Side-chain replacements in a nanobody against an Mcm7-like protein

The target was DNA replication licensing factor Mcm7-like isoform X1 from Neoptera, possibly a single domain of it.

Target sequence: MSKASLATSQPTVRGQTVFDRIFNTIQQFAGTNKVVKLAEVREQCASKGFGPDLIEECIESYEELNVWQVNQARTTLTFV

Starting nanobody, numbered sequentially along the chain: EVQLVESGGGLVQAGGSLRLSCVASGIITDDNNMAWYRQPPGNERDWVATIHRDFIAYADSVKGRFTVSRDNAKNTLYLQMNSLEPEDTATYYCWDRKNGIWGQGTLVTVSS

This is the structural model for those sequences.
Amino acid sequence: MSKASLATSQPTVRGQTVFDRIFNTIQQFAGTNKVVKLAEVREQCASKGFGPDLIEECIESYEELNVWQVNQARTTLTFV
Amino acid sequence: EVQLVESGGGLVQAGGSLRLSCVASGIITDDNNMAWYRQPPGNERDWVATIHRDFIAYADSVKGRFTVSRDNAKNTLYLQMNSLEPEDTATYYCWDRKNGIWGQGTLVTVSS
């Protein structure tokens, strides 16, 4: 599965893309923590009504951008 | 060691604009994941904006009003704040996630 194309967060793009909303949820949950459990990330995002496929797509897309890293077991997310 | 110094805070009336600067004493590049946070009086620090390479993200409360940018030649991160509201009153901090370093903050007060 190829990574989703990059969306830029800029004034002329709608600030309501689903990936922007998922990122906001993860960032707010994580605060300044460098490492968060993916199980908790998924729960937080699901509680906001995001579907699991979109959640995983977002996680993978920003992993490709080196915004965060996910361990091999895919249990933890570490912000770069 | 990198040190961060914010400036540009002050008193502004609602609807006004300010531009904050964060000058790094060491070299920062596009590989430094940089962010702005703010701490309203009596509250926790809240995330405001992130910039990392081409990736930029904003908290929902500031989208469309705030713009983060960086000038790597000047080792400086900027936050342009437009359409300021009283709820934007806070001490604003620059944060270098790569090095785990905070600036000392600059106070922004927005009067009604």

All structures and outcomes were computed, not measured, with each effect inferred by comparing predicted interfaces.

The first mutant, F55L/A57W/R97L, came out ahead of the starting design in the prediction. In CDR2, Ala57 had touched only target Phe23, whereas Trp57 lay against target Asp20, Phe23, Tyr62 and Val67 and hydrogen-bonded to Asp20. It took over the hydrophobic patch that Phe55 had covered, while Leu55 only grazed target Leu65 and Val67. In CDR3, Leu97 kept the arginine's contacts with target Phe79 and Val80 and added Lys34. The nanobody shifted, bringing its Trp47 against target Gln28 and breaking the hydrogen bond from its His52 to the backbone of target Asn66. The broad indole plausibly suited the patch, though the replacements were not separated here. This mutant became the baseline.

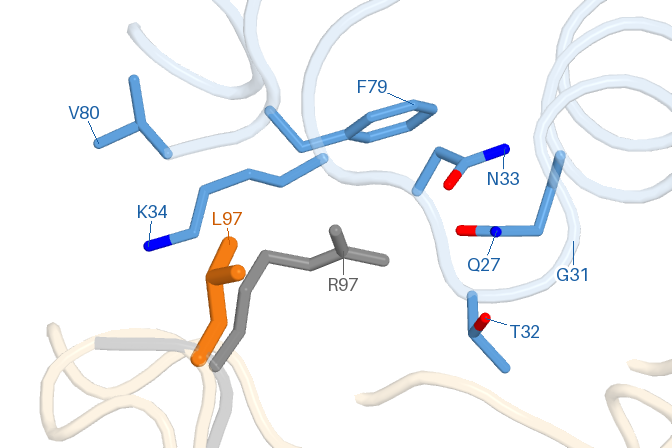
R97L, with the old side chain in gray, the new one in orange, and target Gln27, Gly31, Thr32, Asn33, Lys34, Phe79 and Val80 in blue. Only one of the repeated predictions is pictured each time, with dashes for its possible hydrogen bonds; some don't hold up in repeat predictions, and the text doesn't count them.

With H52F/L55F/W57A, predicted binding was weaker. Phe52 rested on target Val67 and Val80, which the histidine had only brushed, and the restored Phe55 again covered target Phe23, Tyr62 and Val67. Ala57, however, reached only Phe23, and the nanobody moved so that its Trp47 left target Gln28. The phenylalanines apparently could not make up for the missing tryptophan, and the baseline was kept.

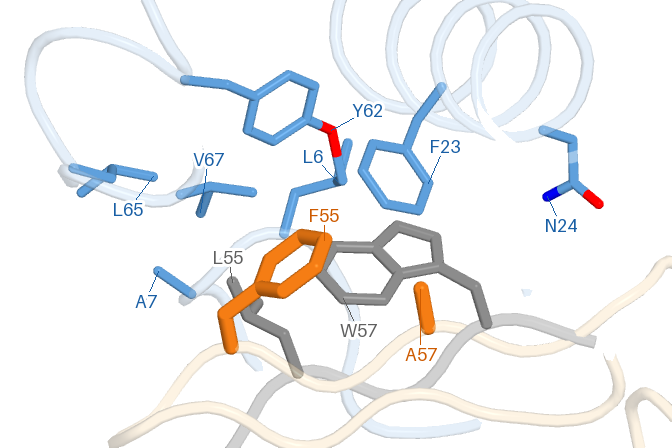
W57A and L55F among target residues including Phe23, Asn24, Tyr62, Leu65 and Val67.

H52I gave stronger predicted binding. In place of the histidine's glancing contacts with target Asn66, Val67 and Val80, Ile52 in CDR2 settled against Val67. Elsewhere, binder Thr50 gained a hydrogen bond to target Gln27, and binder Leu97 lost contact with target Val80. A branched aliphatic side chain is a natural partner for valine, so the gain may have come from that fit, the new hydrogen bond, or both. Ile52 joined the baseline.

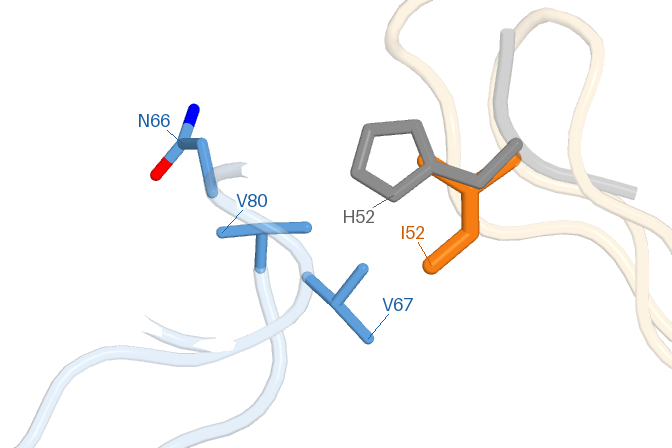
H52I beside target Asn66, Val67 and Val80.

The CDR2 mutant D54V/L55E/Y58I fell far behind in the prediction and was dropped. In the baseline, Asp54 had no consistent partner, Leu55 skimmed target Val67, and the backbone of Tyr58 hydrogen-bonded to target Asn24. The mutant could not be placed reliably, so its contacts were unknown. A carboxylate at position 55, beside a hydrophobic surface, may have been costly, but either of the other replacements could also have been responsible.

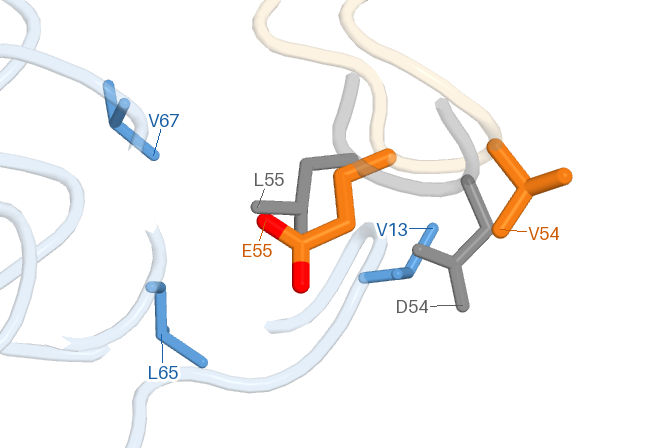
L55E and D54V, overlaid on the baseline pose, with target Val13, Leu65 and Val67.

R53Q made predicted binding much weaker. Arg53 in CDR2 had hydrogen-bonded to the backbone of target Leu65 and Asn66, where a helix gives way to a loop, and glutamine kept only the bond to Leu65. Arginine's long reach and broad, positively charged guanidinium group probably suited the backbone carbonyls there. The baseline retained it.

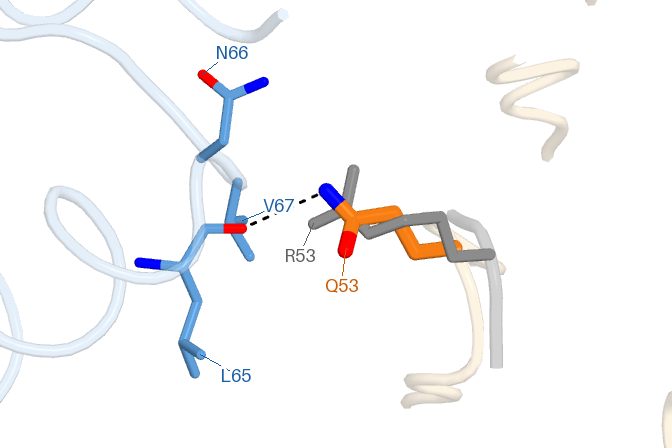
R53Q next to target Leu65, Asn66 and Val67.

W57S came out far behind in the prediction. The baseline's Trp57 lay against target Asp20, Phe23, Tyr62 and Val67, with its hydrogen bond now going to Tyr62. With serine, no dependable binding arrangement emerged. This single replacement showed how much the modelled interface relied on the tryptophan, presumably because a small polar side chain leaves the target's aromatic rings uncovered. Trp57 stayed.

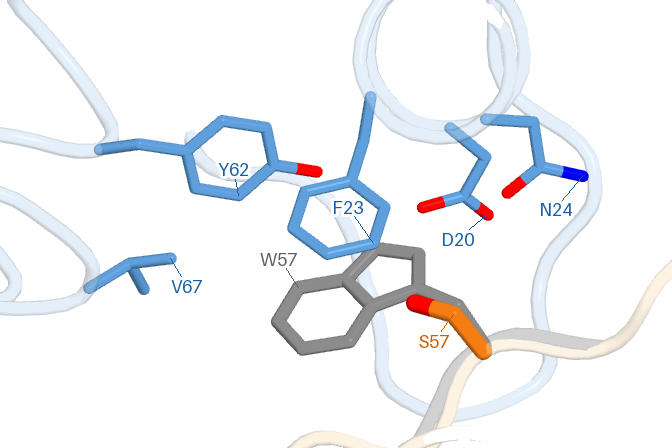
W57S, superimposed on the baseline pose, with target Asp20, Phe23, Asn24, Tyr62 and Val67.

For N33E/I52T/D54Q, predicted binding was far weaker, and the baseline stood. Asn33 in CDR1 had lightly touched target Phe79 and Val80, Ile52 had rested on target Val67, and Asp54 had made no lasting contact. The mutant's position on the target was uncertain. Threonine may have offered Val67 too little nonpolar surface, or glutamate may have been unwelcome beside Phe79 and Val80, but the effects could not be told apart.

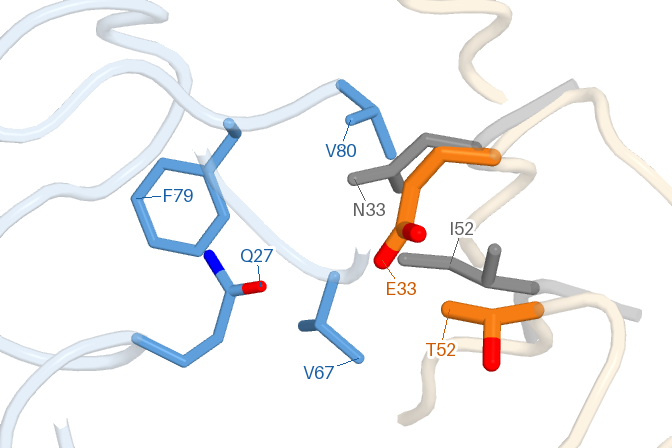
N33E and I52T, laid onto the baseline pose, with target Gln27, Val67, Phe79 and Val80.

The prediction put W57Y far behind the baseline, and it was set aside. Where Trp57 had spanned target Asp20, Phe23, Tyr62 and Val67, the tyrosine mutant yielded no trustworthy model of the contact. An aromatic ring with a hydrogen-bond donor was evidently not enough, which suggested that the size and shape of the fused indole mattered.

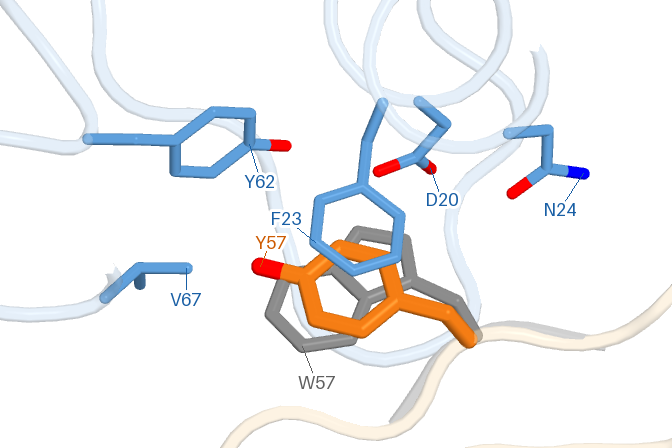
W57Y, overlaid on the baseline pose, amid target Asp20, Phe23, Asn24, Tyr62 and Val67.

D54H weakened predicted binding and was not kept. Neither aspartate nor histidine at this CDR2 position made steady contact with the target. Even so, binder Thr50 lost its hydrogen bond to target Gln27, and binder Ile52 came away from target Val67. The effect seemed indirect, perhaps through the shape of the loop.

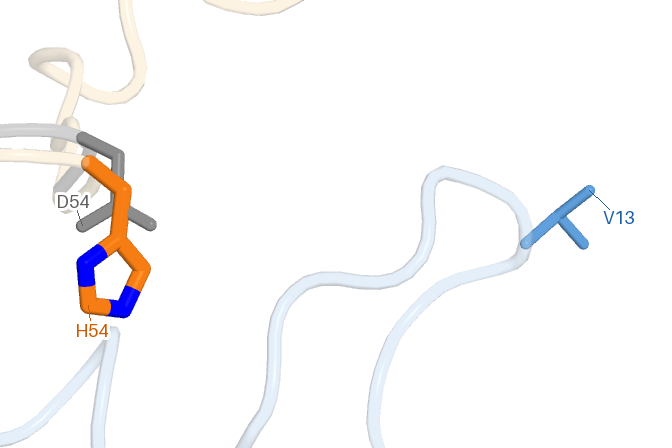
D54H with target Val13.

T50H/W57A/A59Q finished far behind in the prediction, leaving the baseline unchanged. Thr50 had hydrogen-bonded to target Gln27, Trp57 had covered the patch around target Phe23, and Ala59 had just reached target Gln28. No reliable placement was found for the mutant. Losing the tryptophan might have been enough to explain this, so little could be concluded about the bulkier residues at 50 and 59.

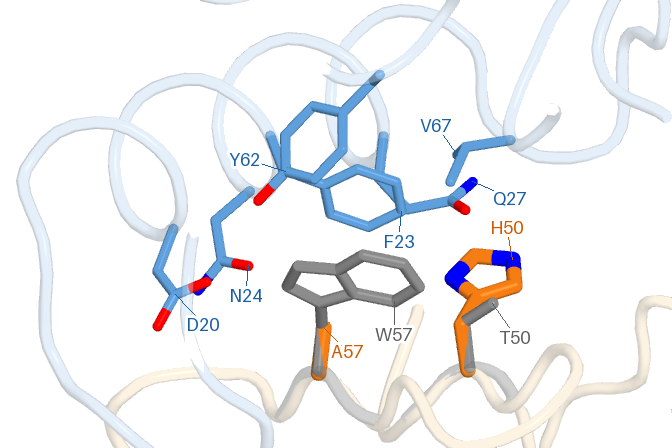
W57A and T50H, superimposed on the baseline pose, with target Asp20, Phe23, Asn24, Gln27, Tyr62 and Val67.

G100S came out ahead in the prediction. Neither glycine nor serine at this CDR3 position engaged the target consistently, so the contacts did not explain the gain. Serine allows the backbone less freedom and might have steadied the loop, though that remained conjecture. Ser100 was carried into the baseline.

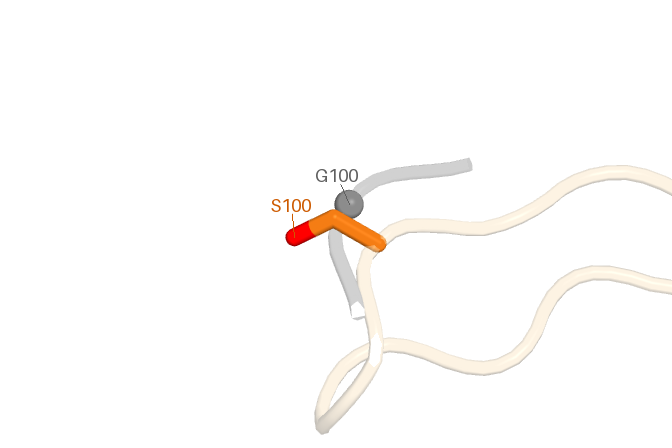
G100S, with no target residue near enough to be drawn.

With T50I, predicted binding was much weaker, and the mutant had no well-defined position on the target. Thr50 in CDR2 had hydrogen-bonded to target Gln27. Isoleucine keeps threonine's branching but exchanges its hydroxyl for a larger nonpolar group, so the missing bond, crowding, or both probably accounted for the loss. Threonine was retained.

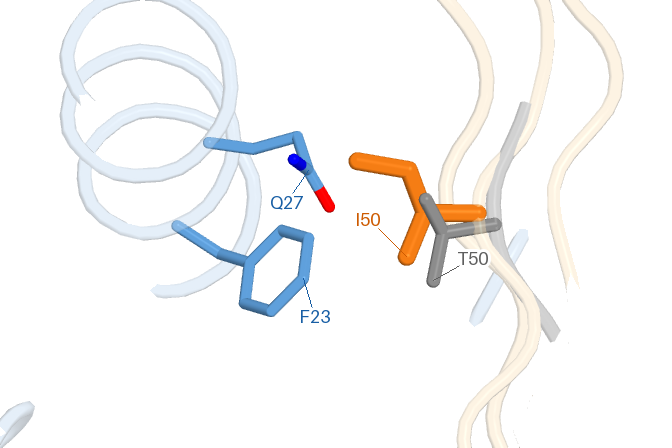
T50I, laid onto the baseline pose, near target Phe23 and Gln27.

R53K trailed the baseline by a wide margin in the prediction and was discarded. Like glutamine, lysine held the backbone of target Leu65 but lost Asn66, and the hydrogen bond from binder Trp57 to target Tyr62 also disappeared. Since the positive charge was preserved, arginine's advantage seemed to lie in its ability to bridge neighboring carbonyls.

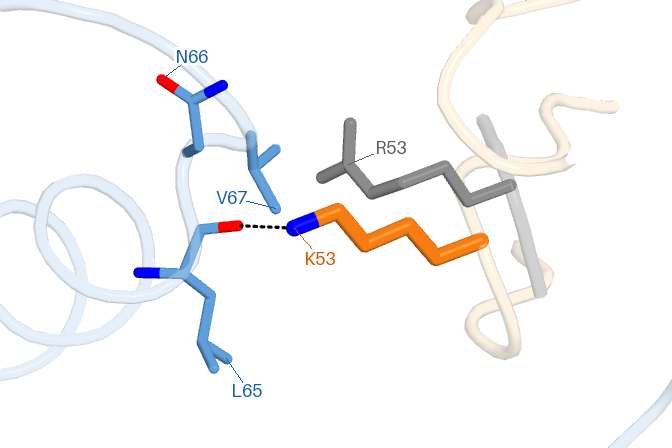
R53K beside target Leu65, Asn66 and Val67.

R53M/L55Q/W57F led to far weaker predicted binding and was not adopted. It replaced the arginine that held the target backbone, the leucine that grazed target Val67, and the tryptophan that bonded to target Tyr62. The modelled complex was too uncertain to give new contacts. Neither the methionine nor the phenylalanine side chain can donate those hydrogen bonds, a likely handicap, although no replacement was isolated.

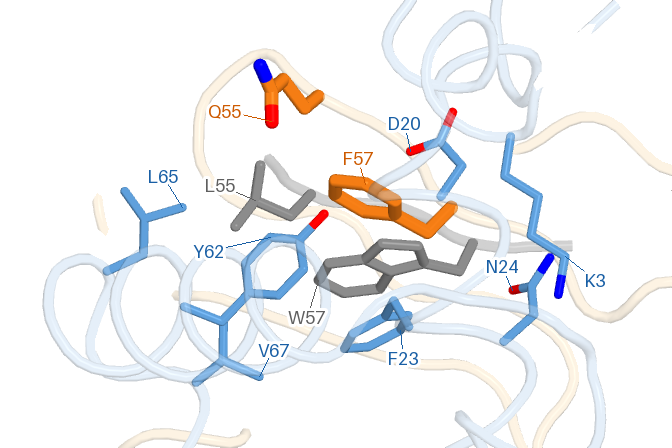
W57F and L55Q among target residues including Asp20, Phe23, Tyr62, Leu65 and Val67.

W57Q landed far behind in the prediction, and the baseline held. The tryptophan's contacts with target Asp20, Phe23, Tyr62 and Val67 gave way to an interface that could not be modelled with confidence. Glutamine offers an NH donor, as indole does, but much less nonpolar surface. Together with serine and tyrosine, it pointed to a need for the whole ring system.

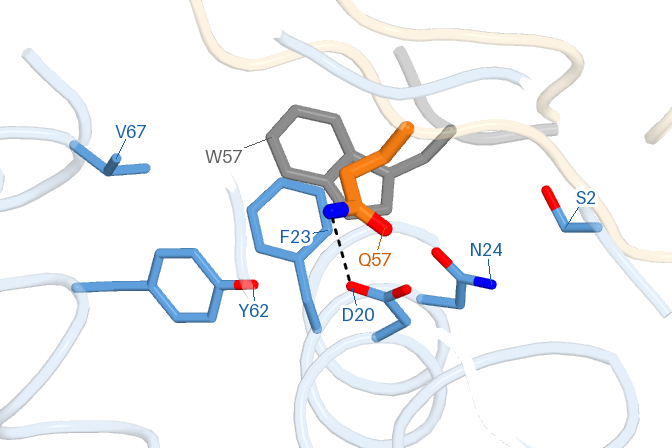
W57Q with target Ser2, Asp20, Phe23, Asn24, Tyr62 and Val67.

For N33I/W57Q/L97R, predicted binding was much weaker, and the mutant was set aside. In this baseline, Asn33 hydrogen-bonded to the backbone of target Val80, Trp57 covered the aromatic patch, and Leu97 lay against target Lys34 and Phe79. The mutant gave no dependable pose. Because W57Q alone had already caused a large loss, the result said little about positions 33 and 97.

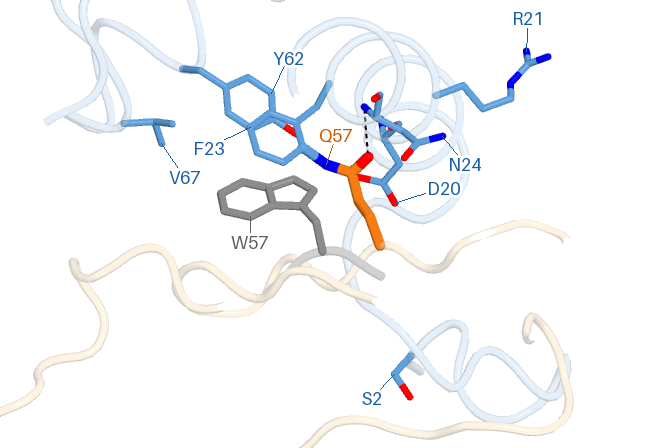
W57Q near target residues including Asp20, Arg21, Phe23, Asn24, Tyr62 and Val67.

The best design overall was H52I/F55L/A57W/R97L/G100S, which came out far ahead of the starting nanobody in the prediction and had a confidently modelled interface.

Final sequence: EVQLVESGGGLVQAGGSLRLSCVASGIITDDNNMAWYRQPPGNERDWVATIIRDLIWYADSVKGRFTVSRDNAKNTLYLQMNSLEPEDTATYYCWDLKNSIWGQGTLVTVSS

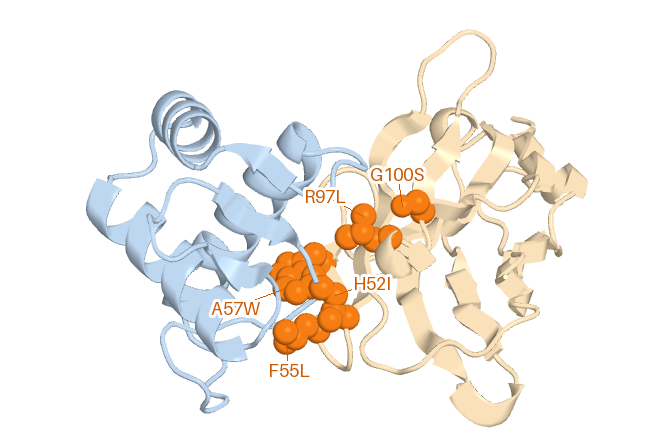
The whole final complex, with the target in pale blue, the binder in pale orange, and side chains that differ from the start as orange spheres.

Against this target, the predictions favored an interface built around CDR2. Its clearest requirements were tryptophan at binder position 57, covering target Asp20, Phe23, Tyr62 and Val67, and arginine at 53, bridging the backbone of target Leu65 and Asn66. They also favored a small hydroxyl-bearing threonine at 50 for target Gln27 and an aliphatic isoleucine at 52 for target Val67. Aspartate was preferred to histidine at 54, and serine to glycine at 100, although neither position made steady contact.

Around that core, binder Trp47 lay on target Asn24, Gln27 and Gln28, and binder Tyr37, Trp95 and Trp102 gathered around target Thr32. Binder Asn33 and Tyr37 hydrogen-bonded to the target backbone at Val80 and Gly31, respectively, and the backbone of binder Tyr58 bonded to target Asn24. Binder Leu97 met target Lys34 and Phe79. None of these positions, nor Leu55, was varied alone, so their preferences remained open.

The predictions argued against smaller side chains at 57, even an aromatic tyrosine, against lysine or glutamine at 53, and against isoleucine at 50. At these positions, keeping only the aromatic character, charge or branching was not enough to preserve predicted binding.